The binder covers a largely helical surface of a TIGR02444 family protein from Atopomonas, where aromatic and aliphatic side chains lie among charged and polar ones. All structures and binding effects described here come from computation rather than experiment.

Target sequence: MRDLWAFATHLYAQAGIEEACLAWQESGGDVCLLLCCAYLEQRQVALQPERLALLQQHAAAWQSQWQAPLRSLRVQSKTWAAQTAEQNGLREQLKALELASERLLLEQLAALTSDWPPTTAPAPWLSALGASSALVALLREKL

Starting binder, a 70-residue minibinder: QLYSEEEYVELLRSEETRQDAIENTKKLFRENGLEINDDADADADDDDDDGDAYERRSMLRRYLSFLAQQ

Predicted starting complex, target first:
């Protein structure tokens, strides 16, 4: 079984996935959660409301506490960064830090779910997360 | 000082160094003339260097899109 990062990069390369993830994000969805839930469906991990709530609470706290300040600074610094090469370089470092915070969230979600065993029962993580029926159908087709 | 992506991830693993990284970044930007509004909504007036007009989206989606095109 590939780890979550390898799963995400493979899935994202498939037709229609990028556009669907963009639409999910535009609706306020967390892409790290979406990818994690797709991975849990591939692994056939039993869905329990407490498990989903754990992941949602972790991701929301991580986003509000760590990712949002970095994103805010990235947005505020756009015109400032254009003034000099040094300032542009600082903004590029900020973008790398923001990316690292998101990659770490994926790693944390993988760690949180790593000992959850598979089941033969239905595991509708994507539907339970609130993905639209069209998004769920697309993702499951590629799993 | 430039770090690799993995070095940035290691910097963020500990809550102490993570908090320091954010505060040190803000300090560095202020020292270089950026006026930071701490009340700014991360979603407000979001512009994206990758061609998305008002993108409030994570850098991760853009990175995965870049990898997929290679």
């Amino acid at each position: 079984m590939r780890d979550l990062w390898a799963f995400a990069t493979h899935l994202y390369a498939q037709a229609g996935i990028e556009e669907a993830c963009l639409a999910w994000q535009e609706s306020g969805g967390d892409v790290c959660l979406l990818l994690c839930c797709a991975y849990l469906e591939q692994r056939q991990v039993a869905l329990q409301p407490e498990r989903l709530a754990l992941l949602q609470q972790h991701a929301a706290a991580w986003q509000s506490q760590w990712q949002a300040p970095l994103r805010s600074l990235r947005v505020q610094s756009k015109t400032w960064a254009a003034q000099t090469a040094e300032q542009n370089g600082l903004r590029e470092q900020l973008k790398a830090l923001e990316l690292a915070s998101e990659r770490l969230l994926l790693e944390q979600l993988a760690a949180l779910t790593s000992d959850w065993p598979p089941t033969t029962a239905p595991a509708p993580w994507l539907s339970a997360l609130g993905a639209s029926s069209a998004l769920v159908a697309l993702l499951r087709e590629k799993l | 000082q430039l770090y690799s992506e993995e070095e940035y991830v290691e910097l963020l693993r500990s809550e102490e160094t993570r908090q320091d990284a954010i505060e040190n970044t803000k300090k560095l930007f202020r020292e270089n003339g950026l006026e930071i509004n701490d009340d700014a909504d991360a979603d407000a007036d979001d512009d994206d260097d990758d061609g998305d007009a008002y993108e409030r989206r994570s850098m991760l989606r853009r990175y995965l899109s870049f990898l997929a095109q290679q």

Binder helix 1 lies along target A96 to E107, and helix 2 covers target W62, W66, W80 and L90. An acidic loop and a short helix 3 lead to helix 4, which meets target W5, Y12 and E102. Every change is made in the binder, on the current lead, which is initially the starting design.

## Variant 1: D43S and E55Q

Binder loop residue D43 has no stable contact, and E55 in helix 3 only grazes target R71. With both changes applied, predicted binding stays about flat. Neither new residue engages the target steadily, so these charges appear dispensable in the starting design, which remains the lead.

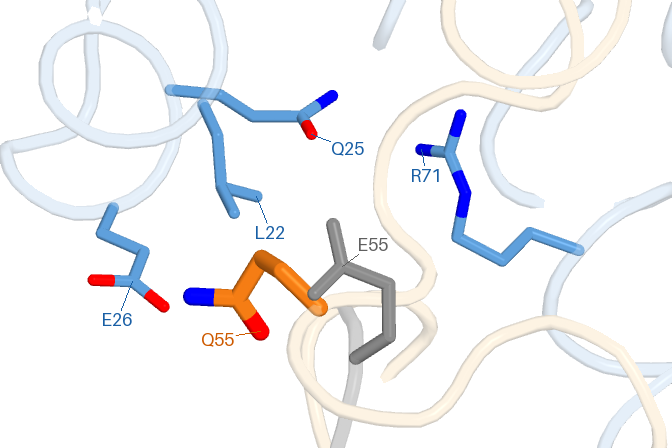
E55Q near target L22, Q25, E26 and R71, with the old side chain gray, the new one orange and target residues blue. These views use one predicted model apiece and draw its polar contacts as dashes; the text counts only contacts that most of the models share.

## Variant 2: E5V and N37D

E5 in helix 1 forms a salt bridge with target R103, and loop residue N37 makes a backbone hydrogen bond with target Q76. The pair seems to help modelled binding and is carried forward. V5 rests against target A96, L99 and A100, while D37 keeps the backbone bond. Covering this nonpolar patch plausibly outweighs the salt bridge, although neither change is tested alone.

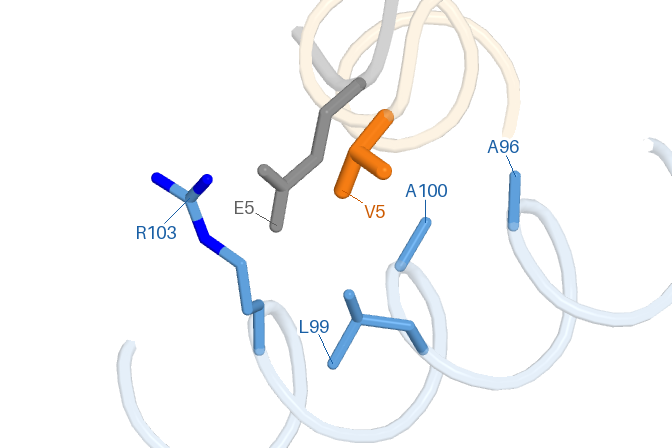
E5V with target A96, L99, A100 and R103.

## Variant 3: Y8F and F29L

Y8 in helix 1 hydrogen-bonds to target Q93 and touches A96 and L97. F29 in helix 2 lies among target L73, S77, W80, L90 and L94. Once both changes are made, the predicted interaction is weakened. F8, lacking the hydroxyl, loses that bond and settles on target L70 and L97, while L29 retains only L73 and W80. Either loss could contribute.

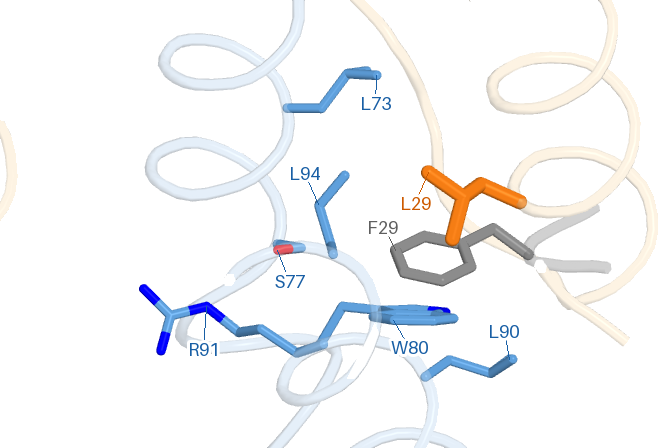
F29L with target L73, S77, W80, L90, R91 and L94.

## Variant 4: R61Q

R61 in helix 4 lies against target Y12 and L22 and pairs with E18. Judged against the current lead, this variant's predicted hold is firmer, and R61Q is kept. Q61 hydrogen-bonds to target Y12, Q25 and the L22 backbone, and nestles against C21 and V31. A shorter, neutral amide that both donates and accepts hydrogen bonds probably fits this site better than arginine.

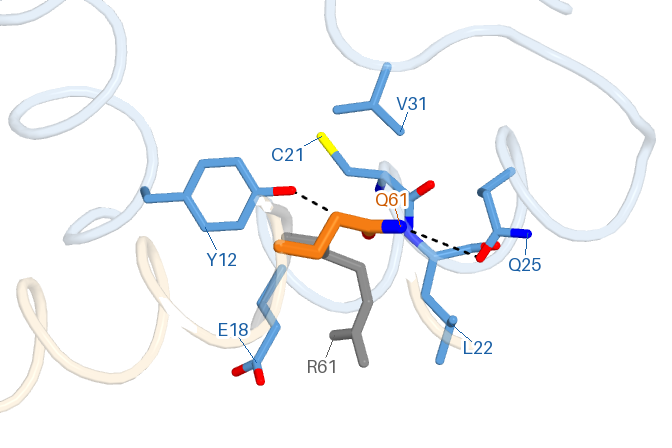
R61Q with target Y12, E18, C21, L22, Q25 and V31.

## Variant 5: E6L and L60V

E6 in helix 1 pairs with target R103. L60 in helix 4 contacts target W5, L99 and E102, and bonds to E102 through its backbone. We expect this variant to bind far more weakly than the current lead. L6 finds no stable partner, while V60 keeps the same neighbors. The lost salt bridge may matter, as may valine's shorter reach and lower helix propensity, but the contacts do not explain so large a drop.

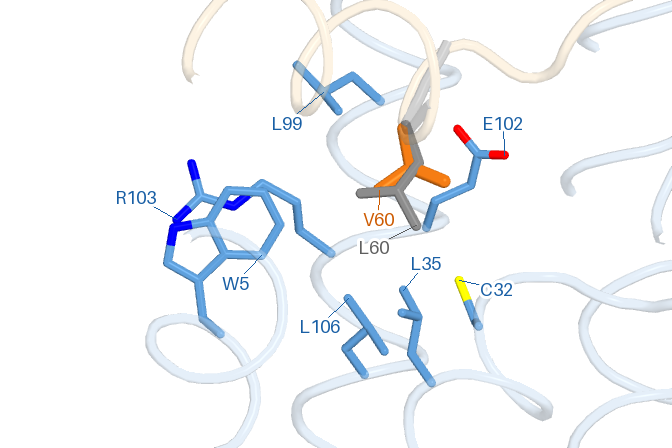
L60V with target W5, C32, L35, L99, E102, R103 and L106.

## Variant 6: Y8W, R18A and L64Y

Binder Y8 meets target Q93, A96 and L97, and R18 in helix 2 lies on target W62 and W66. L64 in helix 4 touches target W5, T9 and Y12. The computed outcome is a loss of binding. W8 still bonds to target Q93, and Y64 adds target A8 and a hydrogen bond to the W5 backbone, but A18 no longer reaches W62. Uncovering that tryptophan is one possible cost, and accommodating the larger rings is another.

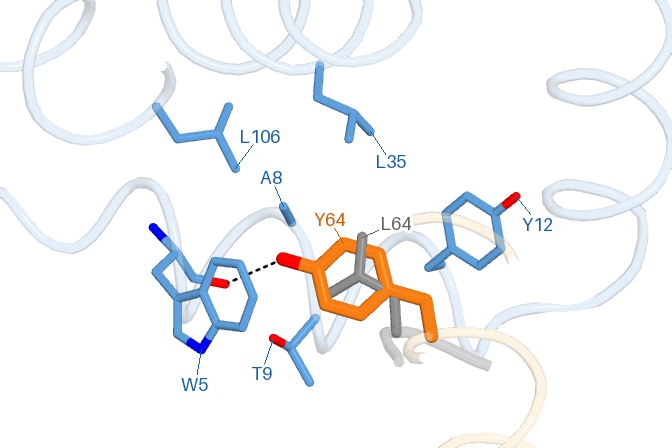
L64Y with target W5, A8, T9, Y12, L35 and L106.

## Variant 7: S58T

S58, in the loop before helix 4, hydrogen-bonds to target E102. If it becomes threonine, predicted binding stays roughly level. T58 preserves the bond and also touches target Q25, suggesting that either small hydroxyl side chain serves. The lead is unchanged.

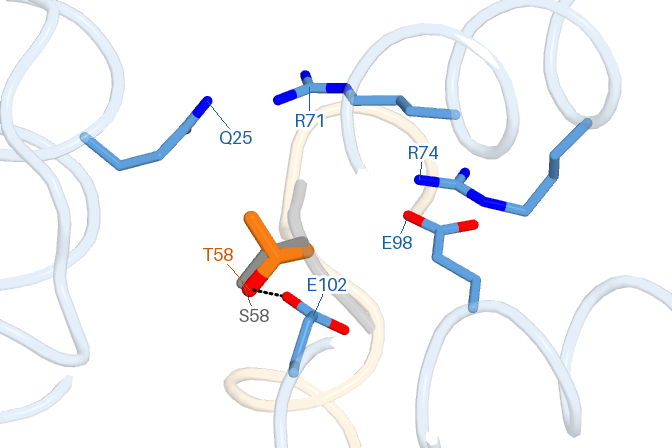
S58T with target Q25, R71, R74, E98 and E102.

## Variant 8: K26I, F29W and E55Y

K26 in helix 2 brushes target L73, and F29 occupies the patch around target W80 and L90. In the current lead, E55 forms salt bridges with target R74 and R91 and touches K78. Together, the changes seem to hurt modelled binding severely. I26 has no stable contact, and Y55 merely skims target R71. W29 bonds to the target L90 backbone but leaves S77 and W80. A poorly fitting indole and the lost charge pairs are both possible causes.

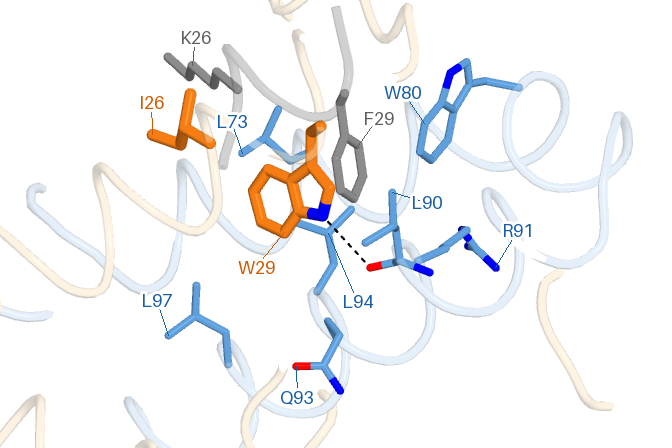
F29W and K26I with target L73, W80, L90, R91, Q93, L94 and L97.

## Variant 9: F29I and D37Y

Binder F29 spans target L73, S77, W80, L90 and L94, while D37 makes a backbone bond with target Q76. Once both are replaced, predicted binding is essentially preserved, and the lead stands. Y37 keeps the bond, as expected of a main-chain interaction. I29 holds target W80, L90 and L94, a combination that neither leucine nor tryptophan retained, so covering these may matter more than having a ring.

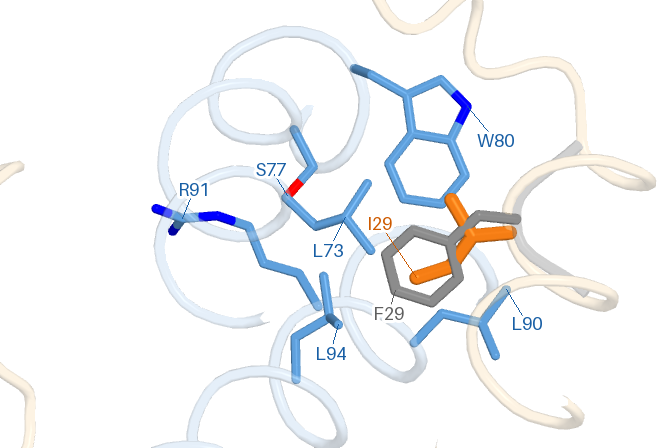
F29I with target L73, S77, W80, L90, R91 and L94.

## Variant 10: R18L and S58H

Binder R18 rests on target W62 and W66, and S58 bonds to target E102. Against the current lead, the variant's modelled hold is looser. L18 keeps both tryptophans and adds target L97, while H58 gives up E102 for Q25 and R71. The missing E102 bond may be responsible. So may the loss of arginine, whose charge can interact favorably with aromatic rings and which variant 6 also lacks.

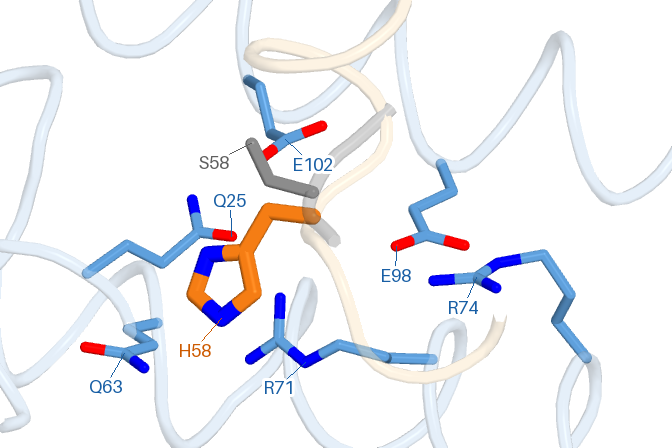
S58H with target Q25, Q63, R71, R74, E98 and E102.

## Variant 11: L34I and E55R

Binder loop residue L34 touches target S77 and W80, and E55 pairs with target R74 and R91. Expected binding is on par with the current lead, which is retained. I34 keeps its neighbors and adds target Q76. R55 instead pairs with target E19 and E26 and touches L22. This part of the binder apparently can find oppositely charged partners with either charge.

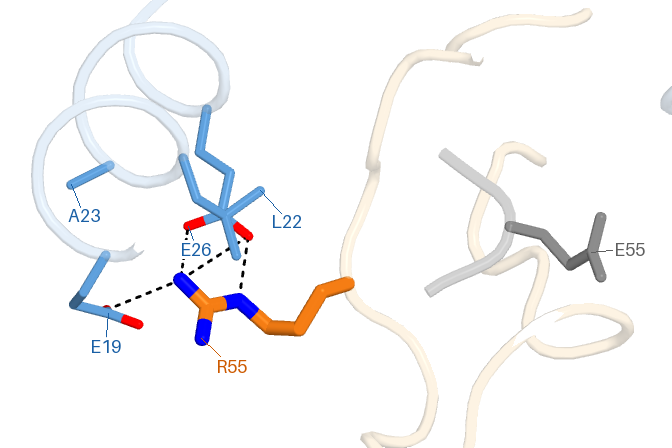
E55R with target E19, L22, A23 and E26, the old binder superimposed on the new pose.

## Variant 12: L12V

Binder L12 in helix 1 contacts target W66, L97, A100 and S101. The predicted result is a decline in binding. V12 touches target W62, W66, S101 and L104 but loses L97 and A100, and binder Y8 loses its bond to target Q93. Leucine's extra length probably helps seat helix 1.

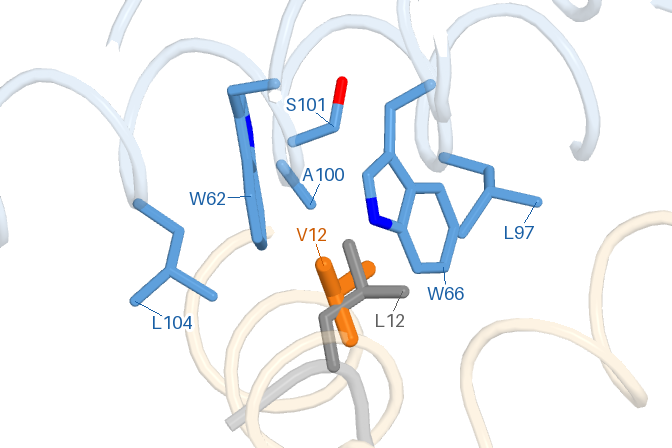
L12V with target W62, W66, L97, A100, S101 and L104.

## Variant 13: E55Q and Y63W

Binder E55 bridges to target R74 and R91, and Y63 in helix 4 lies on target W5 and L99. With these changes, computed binding goes down. W63 keeps the same partners, but Q55 only brushes target E26. Unlike in variant 1, glutamine here removes salt bridges, and unlike arginine it forms no replacements. This may explain the decline, though the bulk of W63 could also contribute.

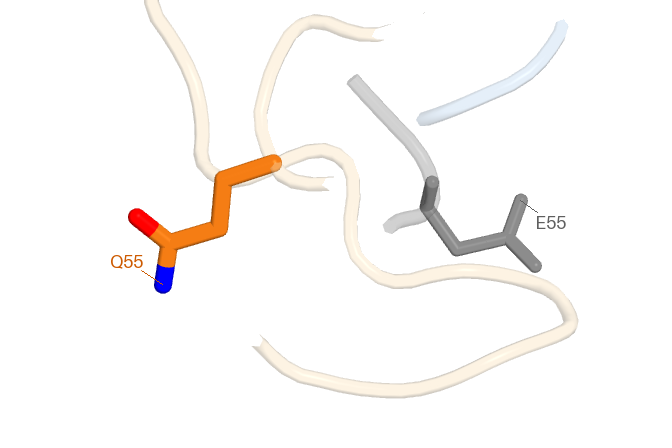
E55Q with the old binder superimposed on the new pose and no target residue near enough to draw.

## Variant 14: L2N and S58T

L2, near the binder's N-terminus, touches target Q93, and S58 bonds to target E102. The pair appears neutral for predicted binding and is not carried forward. N2 stays against Q93, and T58 behaves as before. With a polar partner, position 2 seems not to need a hydrophobic side chain.

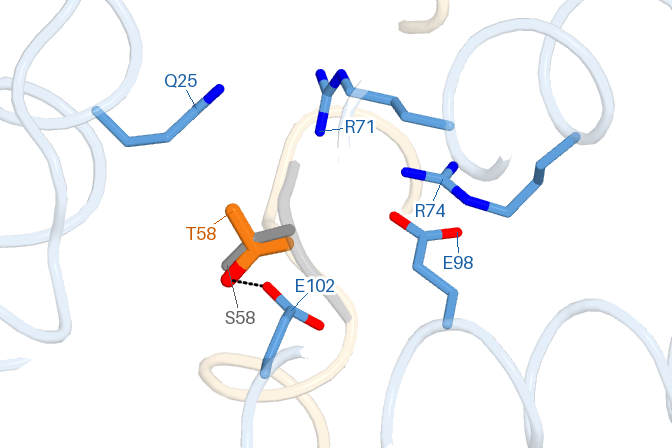
S58T with target Q25, R71, R74, E98 and E102.

## Variant 15: R13M

R13 in helix 1 lies against target L104 and forms a salt bridge with E107. Once it becomes methionine, the modelled interaction is undermined. M13 preserves the L104 contact but cannot pair with E107, and binder V5 slips off target L99 and A100. The charge likely helps position the helix.

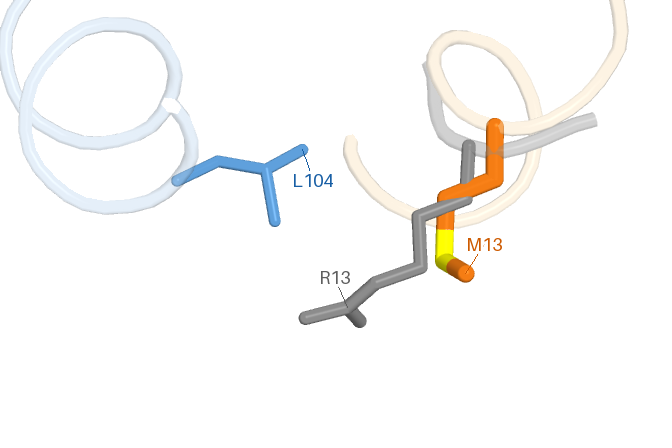
R13M with target L104, the old binder superimposed on the new pose.

## Variant 16: A40Q and L64Q

Binder loop residue A40 lightly touches target S72 and Q76, while L64 sits on target W5, T9 and Y12. Relative to the current lead, the predicted grip is looser. Q40 rests against target Q76, but Q64 leaves W5 and only grazes T9 and Y12. A polar amide on this aromatic patch is the likelier cause, although it is not tested alone.

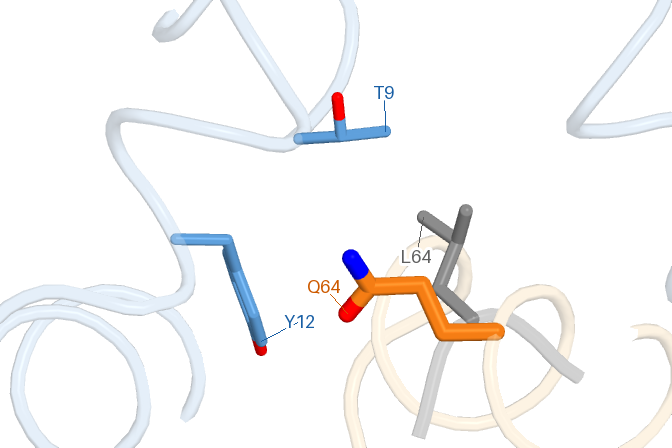
L64Q with target T9 and Y12, the old binder superimposed on the new pose.

## Variant 17: L2N, I22F and L64F

Binder L2 touches target Q93, I22 in helix 2 contacts target W66, P69 and L70, and L64 meets target W5, T9 and Y12. We expect stronger binding than the current lead's, and all three changes are kept. N2 and F22 retain their partners, while F64 additionally reaches target A8 and L35. Since L2N appeared neutral alongside S58T, the phenylalanines probably supply the gain by filling nonpolar space, though their shares are unresolved. Y64 appeared in a weaker variant, but its accompanying changes prevent a direct comparison.

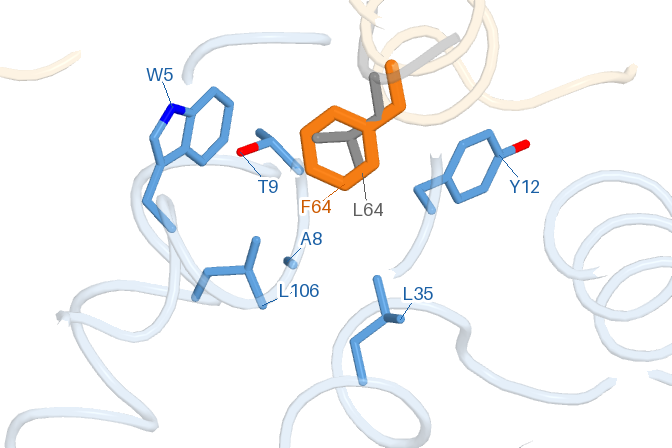
L64F with target W5, A8, T9, Y12, L35 and L106.

## What the target wants from a binder

Variant 17 is the best design overall, carrying L2N, E5V, I22F, N37D, R61Q and L64F. Its interface is modelled with confidence, and its predicted binding is far stronger than the starting design's.

Final binder: QNYSVEEYVELLRSEETRQDAFENTKKLFRENGLEIDDDADADADDDDDDGDAYERRSMLQRYFSFLAQQ

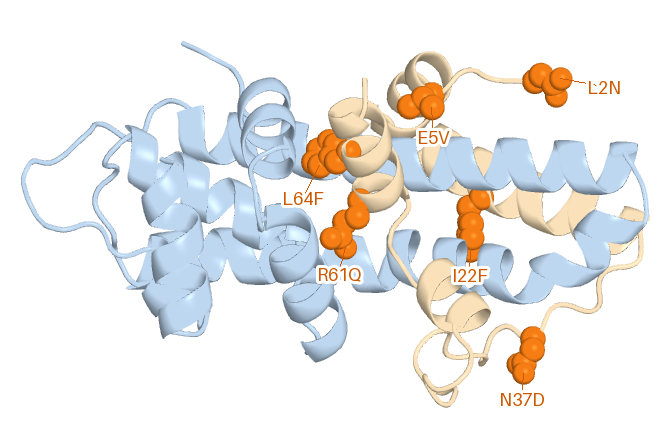
The final complex, with the target pale blue, the binder pale orange and side chains that differ from the start as orange spheres.

The predictions favor nonpolar coverage along three binder helices. In helix 1, V5 and L12 cover the target surface from A96 to S101. In helix 2, F22 meets target W66, P69 and L70, while phenylalanine or isoleucine at position 29 covers target W80, L90 and L94. In helix 4, M59, L60, Y63 and F64 cover the region around target W5, Y12 and L99.

The favored polar residues each have specific partners. The clearest cases, supported by single changes, are binder Q61 at target Y12 and Q25, binder R13 at target E107, and serine or threonine at position 58 beside target E102. Combined changes also argue for keeping binder E6 near target R103, Y8 near target Q93, R18 on the target tryptophans, and a charge at position 55. Positions 2, 34 and 37 appear more permissive.

The predictions argue against shortening binder L12 or removing the charge of R13. Less certainly, because other changes accompany them, they disfavor valine at position 60, glutamine at 64, histidine at 58, tryptophan at 63, and leucine or tryptophan at 29.